# Tuning a minibinder against a sea urchin fatty-acid binding domain protein

The target is a lipocalin/cytosolic fatty-acid binding domain-containing protein from Euechinoidea.

Target sequence: MVSVDLSGSWKLVSSENLDKFLKACGVGLVHRTMACKVNPTVDIKQDGGGTFEIATRTPLNKQEMRFKVDEVFKGNIPWEKSDREMKASWEDEKLVIRMMDDVDGSEPVFARYIDGEQLVLAQSKKGVESKRYFQRITQTKERNQ

Starting binder sequence: QEAFKKASEELEEVKELMREVAKDLMEEHRKEMKKADGENEEEVEEEFKEIMKEFMELYKERMKKAQN

Here is the predicted structure of the unmutated complex.
């Protein structure tokens, strides 16, 4: 199986339809306004055994997910207070994370993939889609001297 | 010295971001007030007070996290 390599340090450069997607998820005005103003940095570590570490940080928050493809894990949706049981799988060269309690297709779905030189986070719920586009950065090579 | 400088810069980033959020919330309030007639203005003000209460609680929470 040939897997896509999502690893690296990534910085948000643009978003599509994020406010409308978050509204469909029941997120209030204050949190939607904040989400649309932040530009997260995402660090992805991926090994050959299908283990991922995805760390997202903004000036306001730090969040981390660790999981293995095809195994159920406890993950957090940023606008929810409680963890959910999730599973990640490869679907058409996309790393897709689905909610284990999604019986009718109404729960959020998160897909990460490479499009050209960008990492794309596609998020959907009940037909409302948002995409967030990230550019690779060289944060580990940056000098502060 | 470097730890103080880094912590100060992170704190200032959070403050600047929250100022931008507050600015957007105030602009939404101005738009809501323009749409309101005389009898609806009190409801719009009360809703805005609740929105700003939520904003201030979130601001305090994020400031604490930024210091850690």
């Amino acid at each position: 199986m040939v897997s896509v390599d999502l690893s690296g340090s990534w910085k948000l450069v643009s978003s599509e339809n994020l406010d409308k997607f978050l509204k469909a998820c029941g997120v209030g005005l204050v949190h939607r306004t904040m989400a649309c103003k932040v530009n997260p940095t995402v660090d992805i570590k991926q090994d050959g055994g299908g283990t991922f570490e995805i760390a997202t940080r903004t000036p306001l928050n730090k969040q981390e997910m660790r999981f293995k493809v095809d195994e159920v894990f406890k993950g957090n949706i940023p606008w929810e207070k409680s963890d959910r049981e999730m599973k990640a799988s490869w679907e058409d060269e996309k790393l897709v994370i689905r909610m284990m309690d999604d019986v009718d297709g109404s729960e959020p779905v998160f897909a990460r993939y490479i499009d050209g030189e960008q990492l794309v986070l596609a998020q959907s719920k009940k037909g409302v889609e948002s995409k967030r586009y990230f550019q690779r950065i060289t944060q580990t090579k940056e000098r502060n001297q | 010295q470097e730890a103080f400088k880094k912590a100060s810069e992170e704190l200032e980033e959070v403050k600047e971001l929250m100022r931008e959020v507050a600015k957007d919330l105030m602009e939404e309030h101005r738009k809501e007030m323009k749409k309101a007639d005389g009898e609806n203005e009190e409801e719009v003000e009360e809703e805005f007070k609740e929105i700003m209460k939520e904003f201030m609680e979130l601001y305090k929470e994020r400031m604490k996290k930024a210091q850690n």

All structures and binding outcomes here are a model's predictions of the interface, not measurements.

## L17→Q

What happens when a leucine in the binder's first helix becomes a polar glutamine?

Result: L17→Q underperforms badly in silico, so the starting design remains the baseline, the best design so far. L17 rests against target K37, V38 and L60, whereas with glutamine the model cannot place the binder reliably. An amide probably suits this largely nonpolar patch poorly.

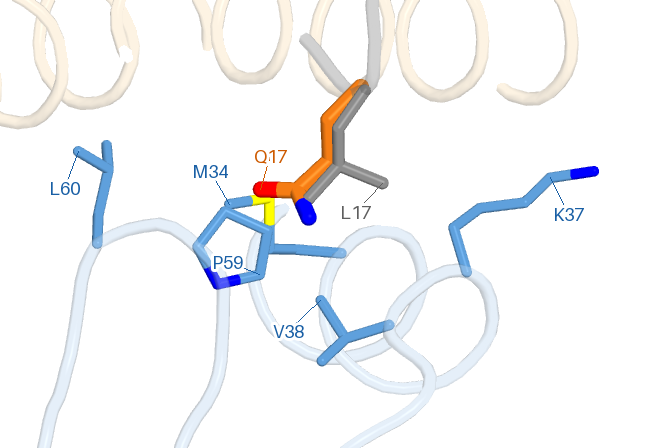
L17→Q beside target M34, K37, V38, P59 and L60, with the old side chain in gray, the new one in orange and target residues in blue. These views use one predicted model apiece and draw its polar contacts as dashes; the text counts only contacts that most of the models share.

## E57→K

How does reversing a charge in the second helix affect the design?

Result: The calculation is essentially indifferent to E57→K, and the baseline stands. Neither side chain keeps a lasting contact with the target, which likely explains why either charge is tolerated.

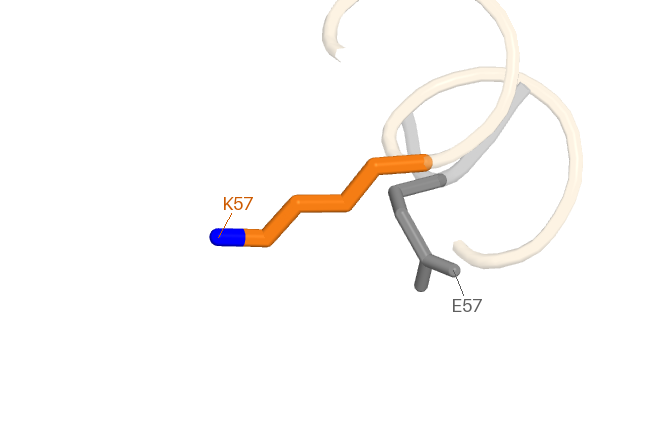
E57→K, with no target residue near enough to be drawn.

## V21→W/D24→E/E54→Y

What comes of adding an aromatic side chain to each helix and lengthening an acid?

Result: This candidate ranks far worse and is dropped. In the baseline, V21 nestles against target T33, M34 and K37. Binder D24 touches T33 and forms a salt bridge with K37, while binder E54 meets V30 and hydrogen-bonds to H31. The candidate has no dependable binding pose. Tryptophan may be too large for the valine's place, but no single swap can be blamed.

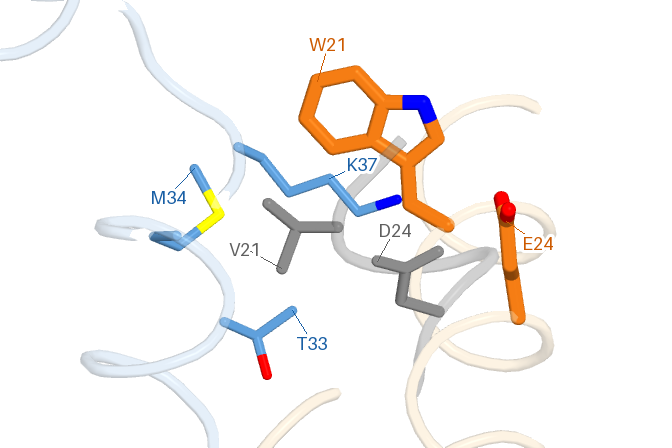
V21→W and D24→E beside target T33, M34 and K37.

## K65→E

What does trading a base for an acid do near the binder's C-terminus?

Result: K65→E ranks about level with the baseline and is not adopted. The lysine only grazes target L60 and N61, and the glutamate only grazes L60. Charge seems to matter little at this edge of the interface.

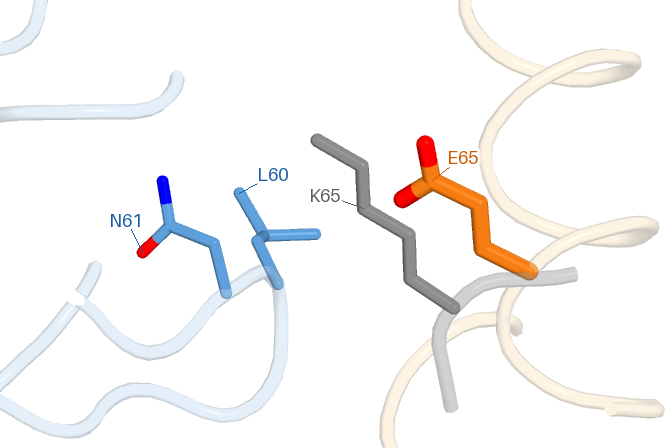
K65→E beside target L60 and N61.

## F55→R

How does the second helix respond to arginine in place of phenylalanine?

Result: F55→R is predicted to diminish binding, so phenylalanine stays. Its ring lies against target V30, and with arginine the binder's placement becomes uncertain. A charged group is probably a poor substitute for a broad nonpolar face next to a valine.

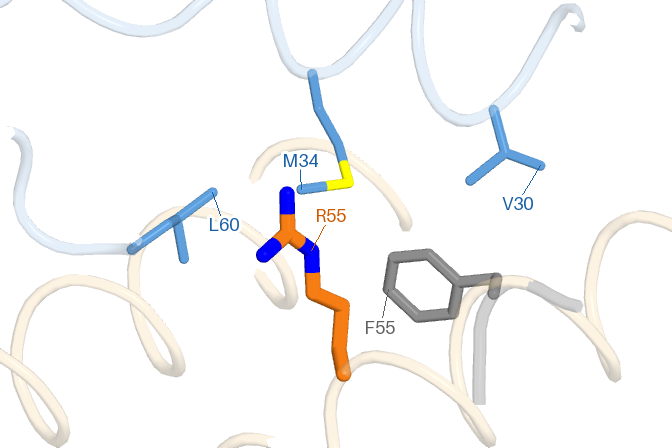
F55→R, laid onto the baseline's pose, beside target V30, M34 and L60.

## L25→N

What follows when a first-helix leucine becomes asparagine, similar in shape but polar?

Result: The calculation strongly disfavors L25→N, and it is discarded. L25 covers target L29 and V30, while the asparagine version yields no trustworthy complex. These hydrocarbon side chains offer an amide no hydrogen bonds, so they likely need a nonpolar partner.

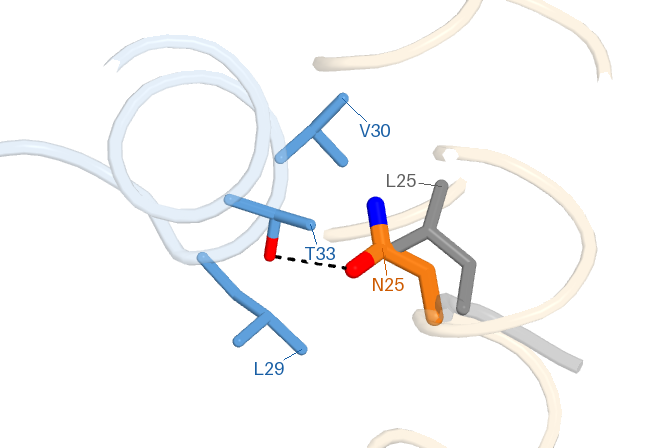
L25→N beside target L29, V30 and T33.

## E28→R

What is the effect of turning a glutamate further along the first helix into arginine?

Result: E28→R outperforms the starting design in silico and becomes the baseline. The glutamate has no persistent target contact, but the arginine reaches target L29. Its long stem may lie along the leucine while its charged tip stays in water, extending the interface.

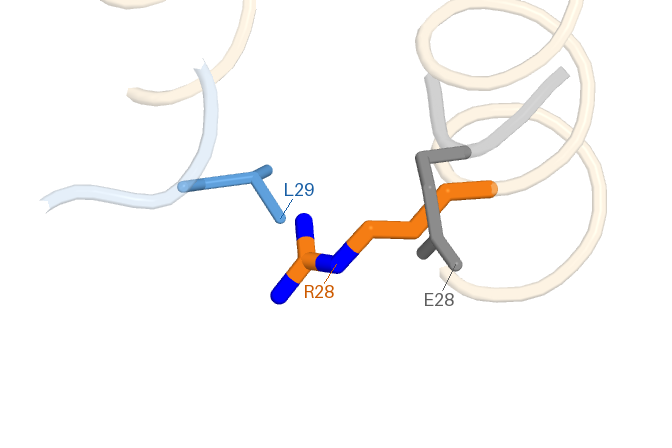
E28→R beside target L29.

## R28→I

How does a branched, nonpolar side chain compare at the same position?

Result: R28→I ranks worse, and arginine is retained. Both residues touch target L29, so the contacts alone do not explain the difference. Arginine's reach, charge or greater preference for helices could each contribute.

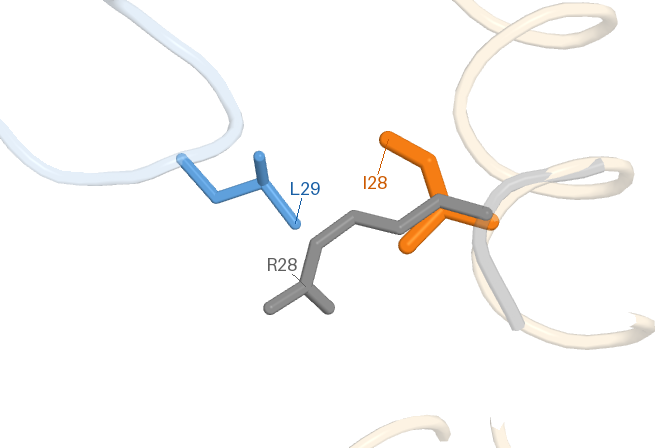
R28→I beside target L29.

## L17→E

What happens when position 17 carries a negative charge?

Result: A large loss of binding is predicted for L17→E, leaving the baseline unchanged. The leucine's fit against target K37, V38 and L60 gives way to an unresolved pose. An acid might seem a natural partner for K37, but glutamate, like glutamine, points to a need for nonpolar packing here.

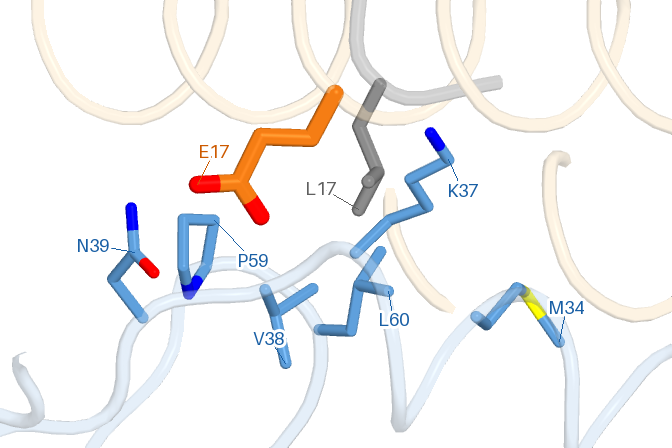
L17→E beside target M34, K37, V38, N39, P59 and L60.

## L58→F

What does enlarging a second-helix leucine to an aromatic ring do?

Result: L58→F is disfavored by the calculation and is not kept. The leucine contacts target M34, and the ring reaches both M34 and L60. Elsewhere, binder M18 gains contact with M34 and binder E20 with K37, while binder R62 loses L60. The bulkier ring may disturb its neighbors' fit, and added contacts need not mean a better interface.

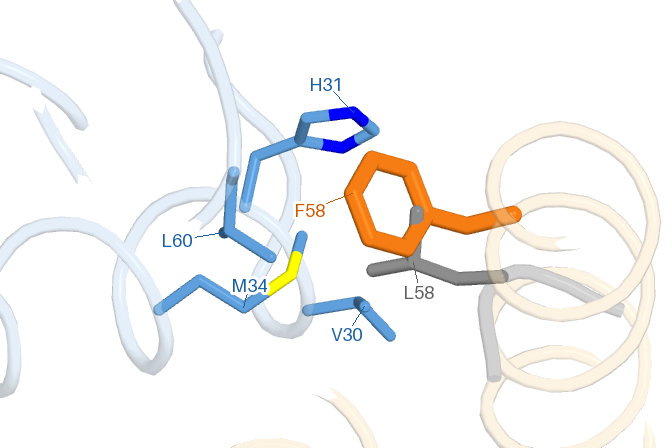
L58→F beside target V30, H31, M34 and L60.

## V21→Q

How does a longer side chain that can hydrogen-bond fare at position 21?

Result: V21→Q underperforms in silico, so valine stays. The valine sits against target T33 and M34. Glutamine keeps M34 and hydrogen-bonds to T33 and the backbone of V30. Binder E13 also picks up target P59, and binder E54 meets G28 and bonds to the V30 backbone.

However, binder L17 loses K37, and binder L25 loses L29 and T33. The new hydrogen bonds apparently fail to repay the disrupted packing of these leucines.

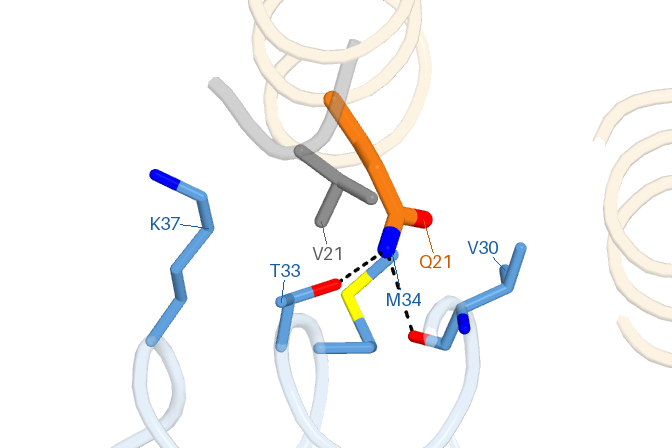
V21→Q beside target V30, T33, M34 and K37.

## E2→K/L25→V/F55→L

What comes of reversing an N-terminal charge while shrinking two nonpolar side chains?

Result: The candidate ranks much worse and is set aside. In the baseline, E2 stays clear of the target, L25 meets target L29 and T33, and F55 meets V30. After the swaps, the model finds no convincing arrangement. Lost bulk at 25 and 55 is the likeliest cause, though the effects are not separated.

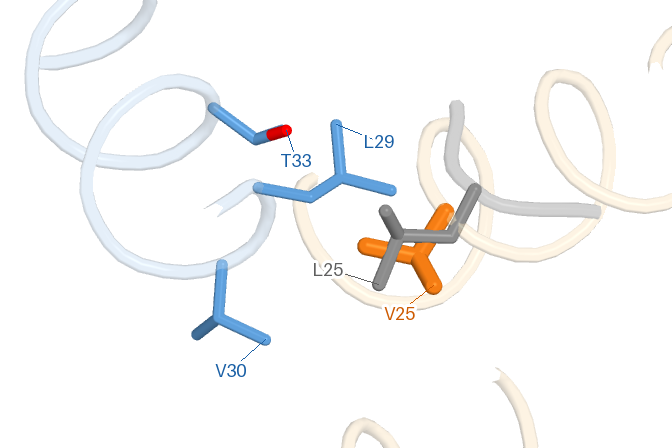
L25→V, one of this candidate's swaps, beside target L29, V30 and T33.

## I51→N

What happens when a second-helix isoleucine becomes asparagine?

Result: I51→N is predicted to boost binding and joins R28 in the baseline. The isoleucine presses against target L29, whereas the asparagine only brushes L29 and V30. These contacts do not account for the gain. Perhaps a less bulky residue lets its neighbors settle more comfortably.

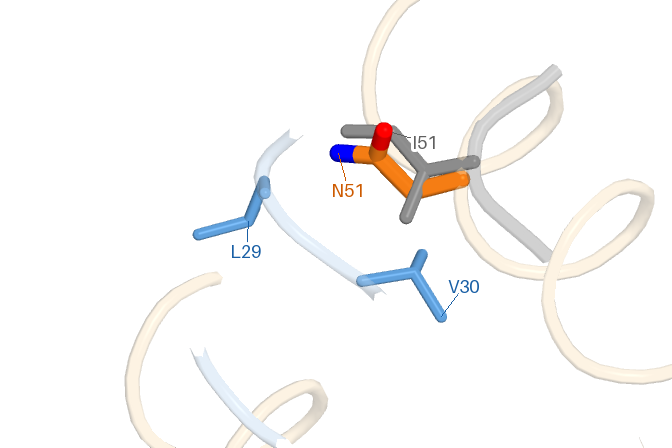
I51→N beside target L29 and V30.

## R28→W

How does a large aromatic side chain compare with arginine at position 28?

Result: The calculation disfavors R28→W, and arginine again stays. Tryptophan preserves the contact with target L29. Binder E54 gains packing against H31, but binder L25 loses T33. Since isoleucine also falls short, hydrophobicity alone does not seem to be what this position needs.

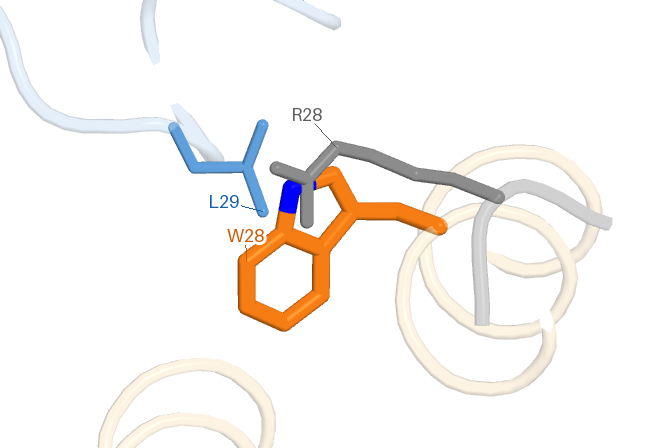
R28→W beside target L29.

## D24→S/E54→L/R62→Q

What is the effect of making three charged residues neutral?

Result: This candidate ranks better, and all three swaps enter the baseline. D24 gives up its salt bridge with target K37, and the serine only skims T33 and K37. L54 keeps the glutamate's contact with target V30 but not its hydrogen bond to H31. Q62 touches target L60, as the arginine does. Meanwhile, binder L17 gains P59 and binder L58 loses M34.

Leucine is a plausible match for V30, but no swap can be credited alone. In this combination, the salt bridge and hydrogen bond appear dispensable.

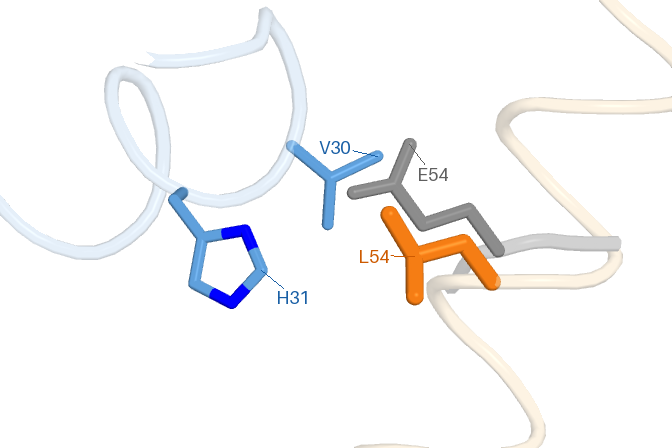
E54→L, one of this candidate's swaps, beside target V30 and H31.

## F55→S

What does a small polar side chain do at position 55?

Result: F55→S underperforms by a wide margin in silico and is not carried forward. Serine hardly reaches target V30, which the ring covers. On the other helix, L17 loses target P59 and V21 loses K37. Together with the arginine outcome, this suggests that the ring's nonpolar bulk helps seat the whole binder.

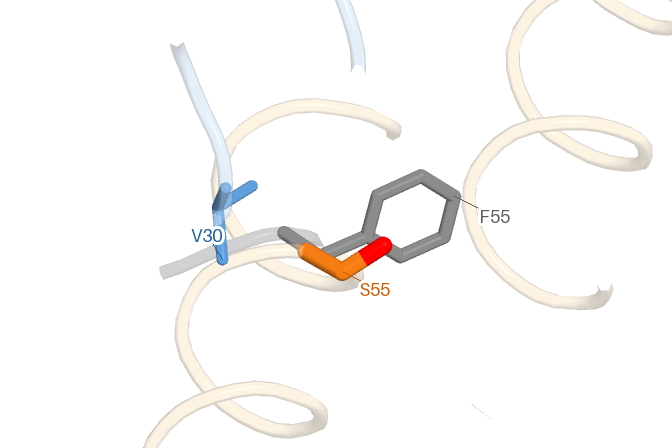
F55→S beside target V30.

## V14→I/L25→V/Q62→K

What follows from enlarging one nonpolar residue, shortening another and adding a positive charge?

Result: The swaps are predicted to diminish binding sharply, so the baseline holds. I14 adds target L60 to the valine's contact with P59. K62 keeps the glutamine's contact with L60 and adds a hydrogen bond to its backbone, and binder E20 gains K37.

Against this, L25 spans target L29, V30 and T33, while V25 only just reaches V30. Binder L17 also loses P59, and binder V21 loses K37. Both candidates containing L25→V rank far worse, which makes it a suspect, although it is never tested alone.

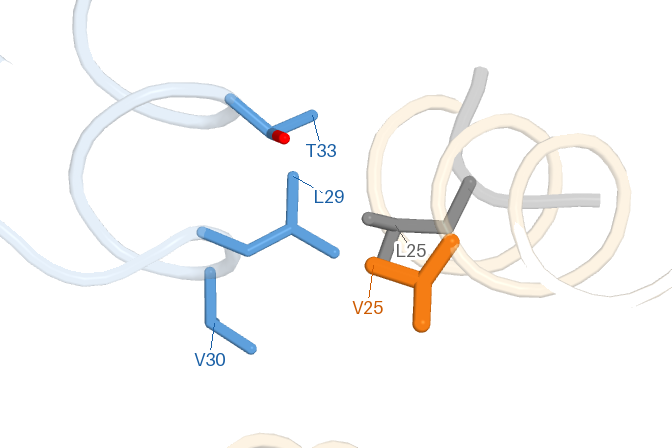
L25→V, one of this candidate's swaps, beside target L29, V30 and T33.

## The final design

The best design carries D24→S/E28→R/I51→N/E54→L/R62→Q. It ranks far better than the start, and its interface is predicted with confidence.

Final binder sequence: QEAFKKASEELEEVKELMREVAKSLMERHRKEMKKADGENEEEVEEEFKENMKLFMELYKEQMKKAQN

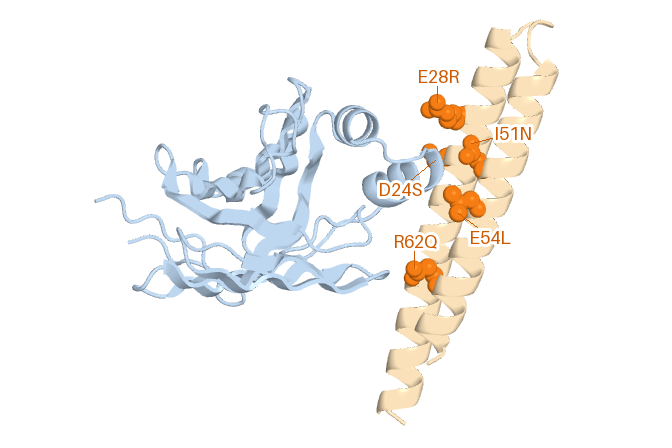
The final complex, with the target in pale blue, the binder in pale orange and side chains that differ from the start as orange spheres.

## What this target wants from a binder

The predictions favor a largely nonpolar face, formed by two helices, over the target's helical stretch from L29 to K37 and its loop residues V38, P59 and L60.

Binder L17, V21, L25 and F55 appear to carry the interface. The calculation prefers leucine at 17 against target K37, V38, P59 and L60, and compact valine at 21 against T33, M34 and K37. It favors leucine at 25 across L29, V30 and T33, and phenylalanine at 55 on V30. Leucine also beats phenylalanine at 58, which ends up beside target H31.

Around this core, the predictions favor arginine at 28 on target L29, despite the like charge of nearby target R32, and asparagine at 51 beside V30. S24, L54 and Q62 are supported only as a set. Charge reversal at 57 or 65 makes little difference.

The predictions argue against polar or charged residues at the core positions, even ones that add hydrogen bonds. They also discourage isoleucine or tryptophan at 28, and shrinking the side chain at 55 and probably at 25.